The starting design was a 63-residue minibinder, two helices joined by a loop, lying against a largely helical phage holin family protein from Clostridiaceae. Every structure and outcome described here was computed, and none was measured.

Target sequence: MKEMLIEIFNCAVDIIQLCLNKGIWLLGTILGIVLSEIGYPKEILIFIVTLIVFDLISKQYSIIMKSYKRFTIALYFQGWKDKHLTSRSLKNGICVKVLLYLPVLYTANKCSVLPQIVYGSTISNILYTILALVELTSILENFIDAGFTNLKPLLKFLKNKQKKLINDNSKKNS

Starting binder: SSLEKKLLEVLKLLVDSIFVIGERGIQNNPEAQKIVSENTKAIKKLIEEMFEELEEQDKKDGN

Predicted complex (target, then binder):
């Protein structure tokens, strides 16, 4: 059953690539450039992809739990039959993430390797950390929506930290 | 429950990995790269174990 979920994710990625050949030829070029550049360092790319996959899993889990109040593999497939899970919603979610995350990952990679950028590796680490925190926050929200309400204090802590960082940057600019 | 414990461990590994990336950086730091890689493998294994537990529960409910 876990192989079927992995296959659905891979099919969704393939479908997104096919759909984009009609709409955004620039996205295809950007994907080619970013794939050649993002693989450095390999460990952070694998970690970010793992976060994205887990966020997708957590979202699907939350939809099934909200629809049926329990999760089984049989109910997961029933969710596709009852149209609680759709290929359109998967495609839209992944497309938005690809469009937002690829420029950030590209920028983080370039900041770390370009010698002209002062504090480039620090900026790169900040960008990777922000991306990872965004994904972790989304994962926590999905599991809280699914009924793991004991995670609410952790989510509140992460959101307060994010607001603090934004406010501190605003004050420094004034 | 066992699922909650594994979820919390996944989240702990995710937080630990984010902390390593933010404090130490990942570029040109083999120790940080190793830590993040090992944590990622542990996260994947924990997720697989959670699915196996869901399959086991499904068999009990299906009987």
């Amino acid at each position: 059953m876990k192989e079927m979920l992995i296959e659905i994710f891979n099919c969704a990625v393939d479908i997104i690539q096919l759909c984009l050949n009609k709409g955004i030829w620039l996205l295809g070029t950007i994907l080619g450039i970013v794939l050649s550049e993002i693989g450095y360092p390999k460990e952070i790319l694998i970690f970010i992809v793992t976060l994205i996959v887990f966020d997708l899993i957590s979202k699907q889990y939350s939809i099934i739990m909200k629809s049926y109040k329990r999760f089984t593999i049989a109910l997961y497939f029933q969710g596709w039959k009852d149209k609680h899970l759709t290929s359109r919603s998967l495609k839209n979610g992944i497309c938005v993430k690809v469009l937002l995350y690829l420029p950030v990952l590209y920028t983080a990679n370039k900041c770390s390797v370009l010698p002209q950028i002062v504090y480039g590796s620090t900026i790169s680490n900040i960008l990777y950390t922000i991306l990872a925190l965004v994904e972790l926050t989304s994962i926590l929200e999905n599991f809280i929506d699914a009924g793991f309400t004991n995670l609410k204090p952790l989510l509140k802590f992460l959101k307060n930290k994010q607001k603090k960082l934004i406010n501190d940057n605003s004050k420094k600019n004034s | 429950s066992s699922l909650e414990k594994k979820l919390l461990e996944v989240l702990k590994l995710l937080v630990d990995s984010i902390f390593v990336i933010g404090e130490r950086g990942i570029q040109n730091n083999p120790e940080a790269q190793k830590i993040v890689s090992e944590n990622t493998k542990a996260i994947k294994k924990l997720i697989e174990e959670m699915f196996e537990e869901l399959e086991e529960q499904d068999k009990k409910d299906g009987n």

The binder's first helix laid Leu7, Leu11, Leu14, Ile18 and Ile21 along a hydrophobic stretch of the target that included Phe47, Phe54, Leu136 and Leu140. Its loop sat by the target's Pro41 and Tyr128, and its second helix ran past the target's Glu43, Thr50 and Phe71. Each mutant was made from the best design so far, the current lead, and judged against it.

The first edit, L7W, replaced a leucine nestled against the target's Phe54, Phe143 and Phe148. The result was a predicted loss. The mutant could not be placed on the target with confidence, perhaps because a bulky indole did not fit among those rings.

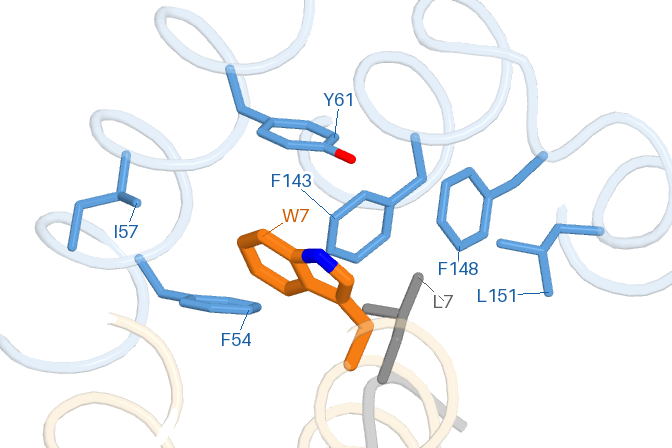
L7W near target Phe54, Phe143 and Phe148, with the old side chain gray, the new one orange and target residues blue. These views use one predicted model apiece and draw its polar contacts as dashes; the description keeps to bonds found in a majority of the models.

G25H added a side chain to a loop glycine that grazed the target's Asn125. This was a predicted loss, with no reliable binding arrangement. Glycine allows backbone angles that other residues resist, and the loop may have needed that freedom.

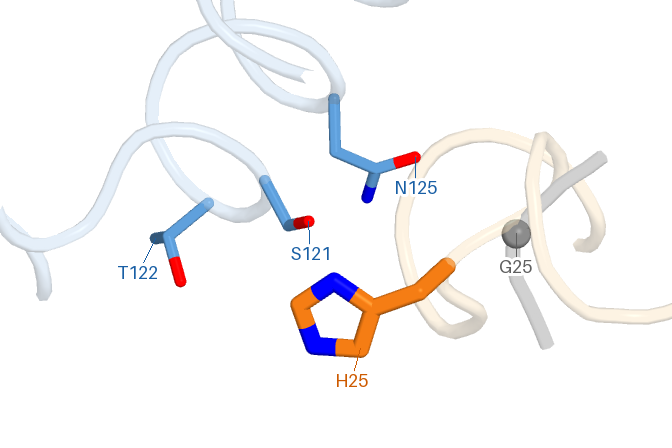
G25H beside target Ser121, Thr122 and Asn125.

T40H, I47W and D61K came together on the second helix. The old residues had met the target's Thr50, Phe54 and Arg70 respectively, the last through a salt bridge. The trio brought a predicted loss, and its placement was uncertain. Crowding by the new rings or repulsion from the reversed charge could have contributed, but no edit could be singled out.

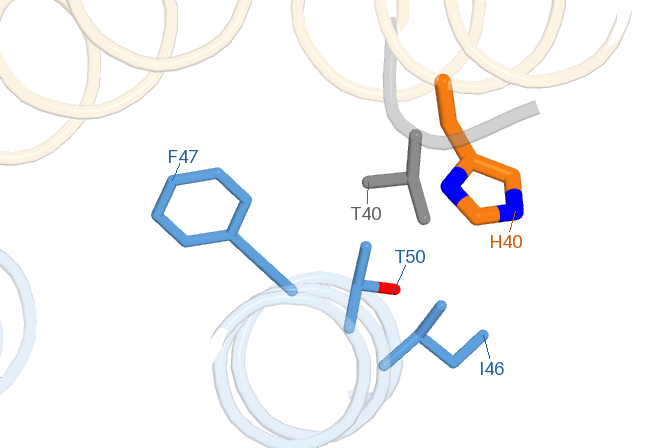
T40H with target Ile46, Phe47 and Thr50.

G22E changed a glycine in the first helix that only brushed the target's Thr129. A large predicted gain followed, and this mutant became the current lead. Glu22 rested against Thr129 and formed a salt bridge with the target's Lys161. It probably helped by filling vacant space and pairing charges, and glutamate also favors a helix more than glycine does.

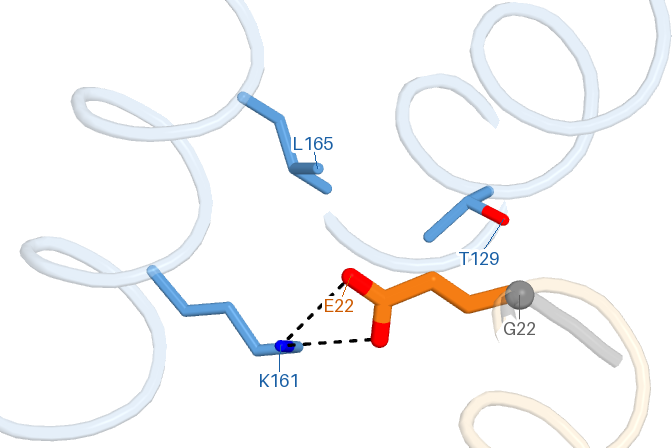
G22E among target Thr129, Lys161 and Leu165.

Q33Y put an aromatic ring where the binder's glutamine had lain against the target's Glu43. The predicted loss was large. No dependable model of the complex emerged, so it was only a guess that this acidic edge suited a flexible polar chain better than a rigid ring.

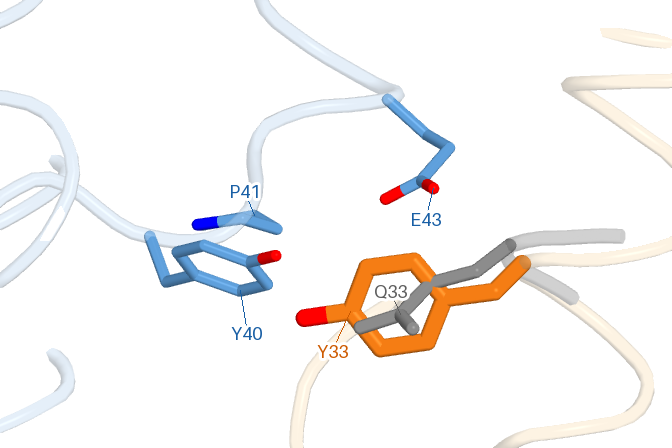
Q33Y near target Tyr40, Pro41 and Glu43.

L14M altered a leucine surrounded by the target's Phe47, Leu51, Phe54 and Leu136. It gave a predicted gain and was carried forward. Met14 gave up Phe47, kept the others and reached the target's Ile139, while the binder's Ile47 picked up the target's Trp25. A longer, unbranched side chain probably followed the shape of this hydrophobic pocket more closely.

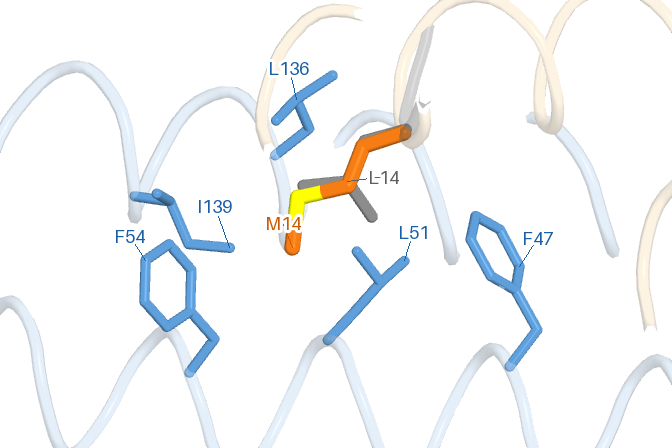
L14M amid target Phe47, Leu51, Phe54, Leu136 and Ile139.

The next mutant combined R24L, L54I and D61E. In the current lead, the binder's Leu54 touched the target's Phe71, while Arg24 and Asp61 had no lasting partner. The prediction was essentially unchanged, and the edits were left behind. Ile54 kept Phe71, Leu24 stayed unengaged, Glu61 skimmed the target's Arg70, and the binder's Asp58 met the target's Thr72. These looked like minor adjustments at the margins.

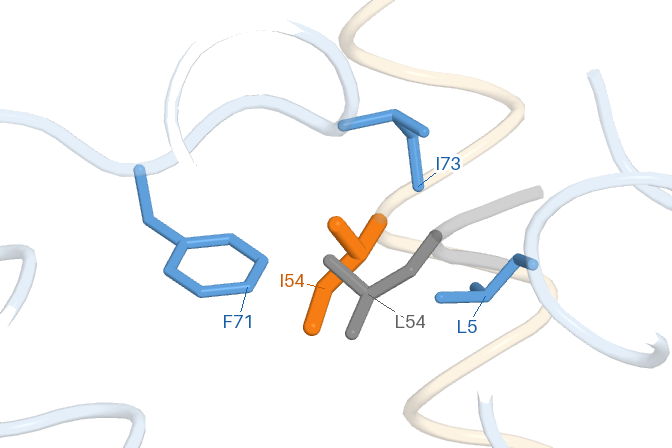
L54I beside target Leu5, Phe71 and Ile73.

F51V shrank a phenylalanine that leaned on the target's Leu20 and Ile57. There was no clear predicted gain or loss, and the current lead stood. Val51 made no persistent contact with the target, suggesting that the ring's contacts had contributed little.

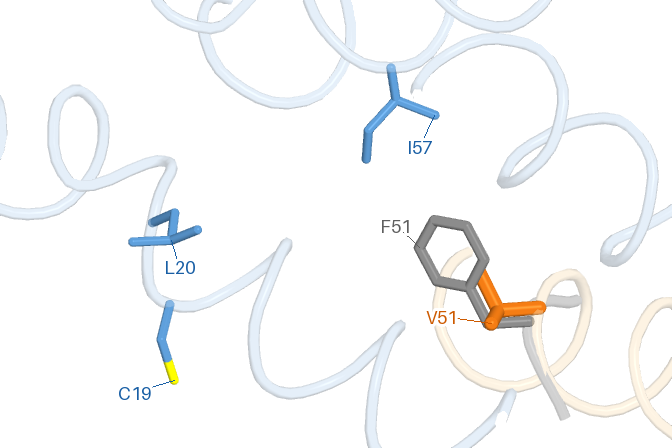
F51V near target Cys19, Leu20 and Ile57.

I21H replaced an isoleucine set against the target's Ile44 and Phe47. The outcome was a predicted loss. His21 left both and only grazed the target's Asn125. The binder's Val36 and Ser37 found new contacts, but its Glu22 slipped off the target's Thr129 and its Ile26 lost a backbone hydrogen bond to Asn125. A polar ring was probably a poor match for this greasy patch.

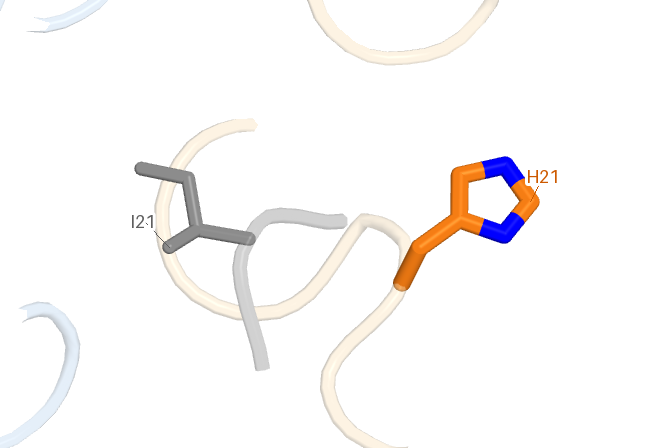
I21H, with the old binder laid onto the new pose and no target residue close enough to draw.

S37Q lengthened a serine that just reached the target's Glu43. The prediction held level, so the edit was not kept. Gln37 made fuller contact with Glu43, but touching more of a polar edge apparently added little.

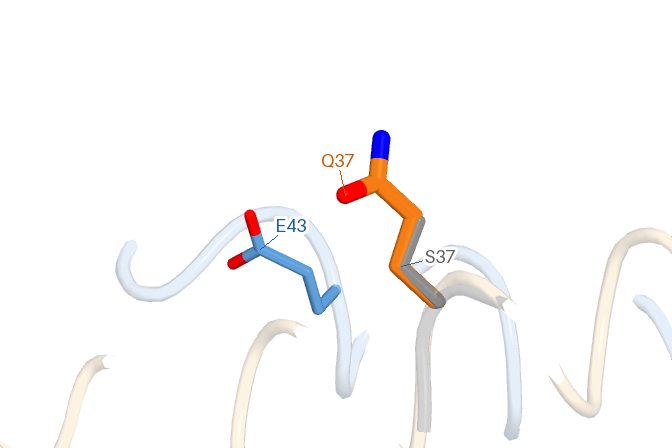
S37Q next to target Glu43.

L8Y, I18V and F51I were made together. The binder's Leu8 had brushed the target's Leu151; Ile18 had met the target's Phe47, Ala132, Leu133 and Leu136; and Phe51 had leaned on the target's Leu20 and Ile57. The combination delivered a predicted gain and became the current lead.

Tyr8 lay against Leu151 and hydrogen-bonded to the target's Asn150, Val18 retained Phe47 and Leu133, and Ile51 met the target's Met4. In the binder's loop, Gln27 gained a hydrogen bond to the target's Tyr128 as Ile26 lost its bond to Asn125, and the second helix let go of the target's Trp25. Tyrosine's mix of ring and hydroxyl was a plausible help, but the credit could not be divided among the edits.

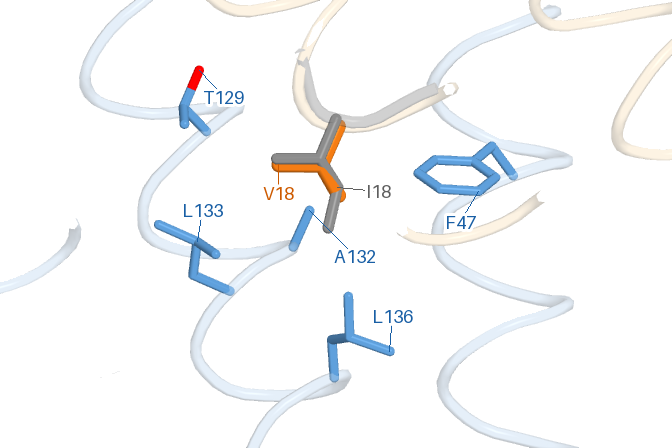
I18V among target Phe47, Thr129, Ala132, Leu133 and Leu136.

K44E reversed the charge of a lysine in faint contact with the target's Ile46 and Thr50. It came out even in the prediction and was set aside. Glu44 hydrogen-bonded to Thr50, and the binder's Ile26 regained its bond to the target's Asn125. Such bonds may do little more than replace those made with water.

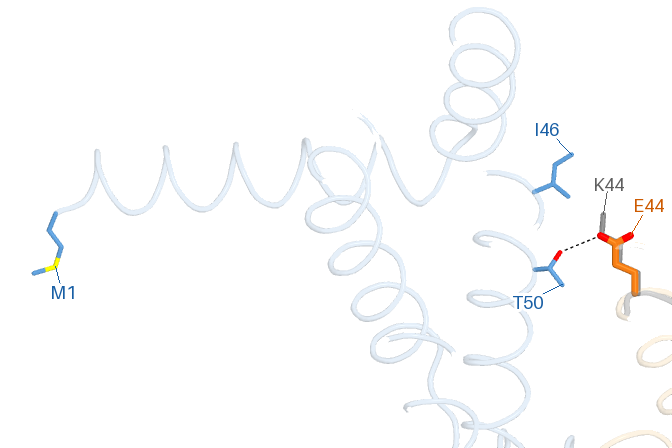
K44E near target Met1, Ile46 and Thr50.

K44G removed the same lysine's side chain, which had skimmed the target's Ile46 and Thr50. Again the predicted outcome was flat, and the lysine stayed. Gly44 had no regular partner. With lysine, glutamate and glycine faring alike, this position seemed to matter little.

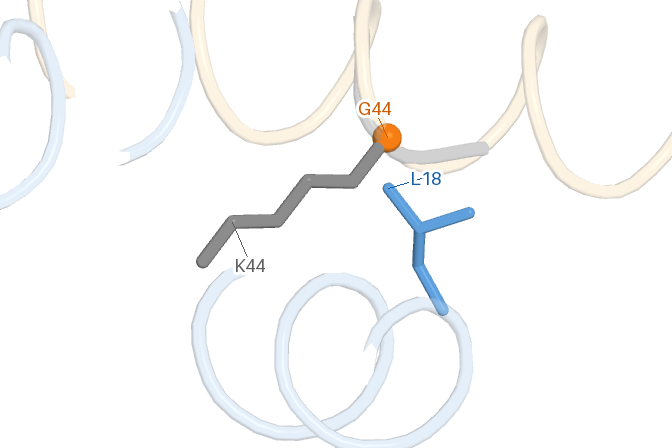
K44G with target Leu18, the old binder laid onto the new pose.

Y8D, V10L and I21L changed the first helix, where Tyr8 had engaged the target's Asn150 and Leu151, Val10 the target's Phe54, and Ile21 the target's Ile44 and Phe47. Together they produced a predicted loss. Both leucines kept the old partners, and Leu21 added the target's Thr129, but Asp8 held nothing. The binder's Glu4 and Leu7 also lost the target's Phe148 and Phe54 respectively. Losing the tyrosine may have loosened that end of the helix, though it was not tested alone.

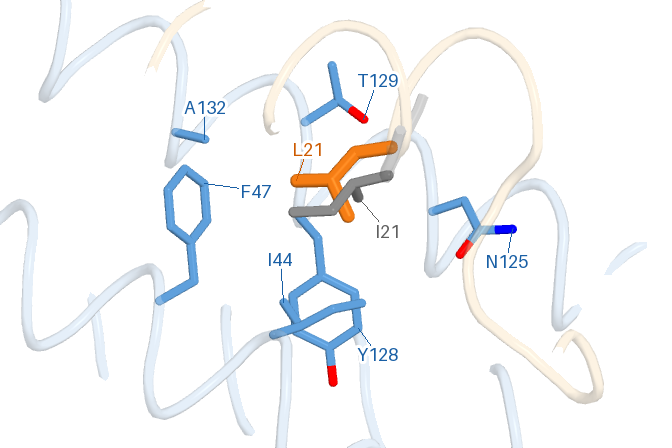
I21L with target Ile44, Phe47, Tyr128 and Thr129.

L11M swapped out a leucine seated against the target's Leu140 and Leu151. A large predicted loss resulted. Met11 kept both and added the target's Phe54 and Ile139, but the binder's Met14 lost Ile139, Tyr8 lost its hydrogen bond to the target's Asn150, and Glu22 lost its salt bridge to the target's Lys161. The longer chain may have competed with Met14 and shifted the helix, a cost that new contacts nearby did not repay.

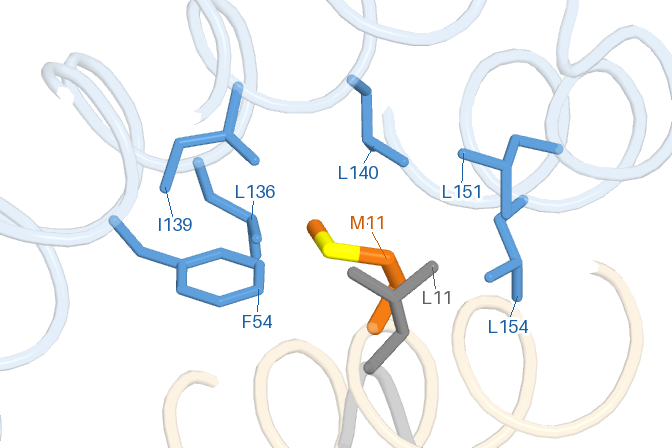
L11M amid target Phe54, Ile139, Leu140 and Leu151.

I43R introduced a charge where an isoleucine had lightly touched the target's Phe47 and Thr50. This registered as a predicted loss. Arg43 lay against Phe47, and the binder's Glu23 gained a salt bridge to the target's Lys161. However, the binder's Val36 lost Phe47, Met14 lost the target's Ile139, and Tyr8 lost its hydrogen bond. A long, charged side chain probably disturbed the packing around Phe47.

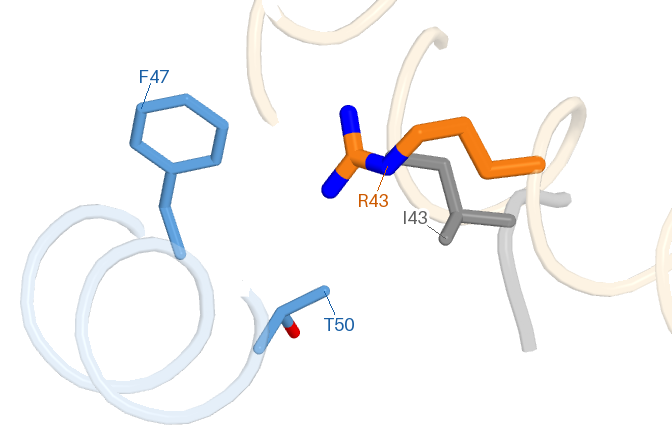
I43R beside target Phe47 and Thr50.

D58L replaced an aspartate that touched the target's Ile73 and hydrogen-bonded to the backbone of its Ala74. The mutant showed a predicted loss. Leu58 still met Ile73, but a hydrocarbon side chain cannot make that hydrogen bond, which likely explained the decline.

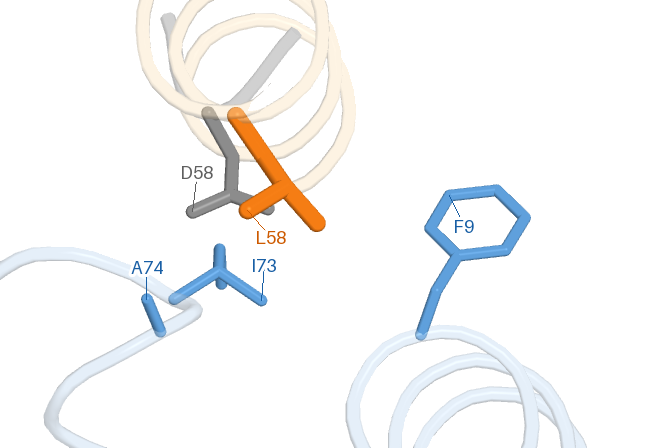
D58L near target Phe9, Ile73 and Ala74, the old binder laid onto the new pose.

T40F enlarged a threonine resting on the target's Ile46 and Thr50. It led to a large predicted loss. Phe40 kept both partners, and contacts appeared elsewhere, including a salt bridge from the binder's Asp61 to the target's Arg70. Yet Tyr8 again lost the target's Asn150, and Met14 the target's Ile139. The ring may have wedged the binder out of position, consistent with the earlier loss by the combined mutant containing His40.

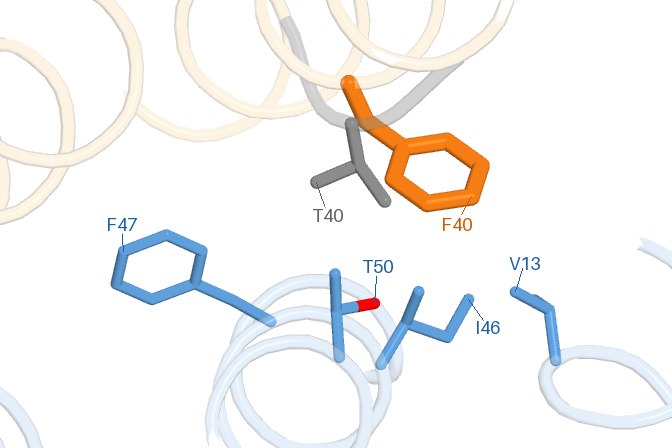
T40F with target Ile46, Phe47 and Thr50.

The best design overall carried G22E, L14M, L8Y, I18V and F51I. It was a large predicted gain over the start, with a confidently modelled interface.

Final binder: SSLEKKLYEVLKLMVDSVFVIEERGIQNNPEAQKIVSENTKAIKKLIEEMIEELEEQDKKDGN

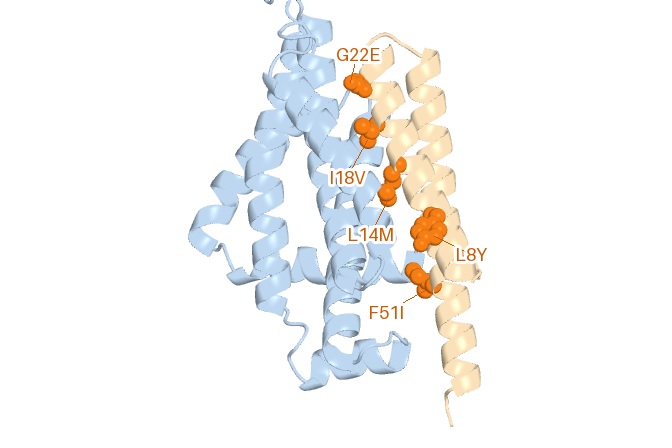
The whole final complex, with the target pale blue, the binder pale orange and side chains that differ from the start as orange spheres.

For this target, the predictions favored a closely fitted hydrophobic stripe on the binder's first helix: leucine at 7 and 11, methionine at 14, valine or isoleucine at 18 and an aliphatic residue at 21. That stripe covered the target's Phe47, Phe54, Leu136, Ile139 and Leu140. Around it, they favored polar groups with specific partners: glutamate at 22 for the target's Lys161, aspartate at 58 for the backbone of its Ala74 and, less certainly, tyrosine at 8 for its Asn150. The binder's Gly25, Gln33, Thr40 and Ile43 were best left alone, whereas positions 37, 44 and 51 tolerated change.

The predictions argued against bulky rings at binder positions 7, 25, 33 and 40, histidine at 21, methionine at 11 and arginine at 43. Extra contacts were not enough in themselves, and the favored side chains were those that fitted without dislodging the interactions already in place.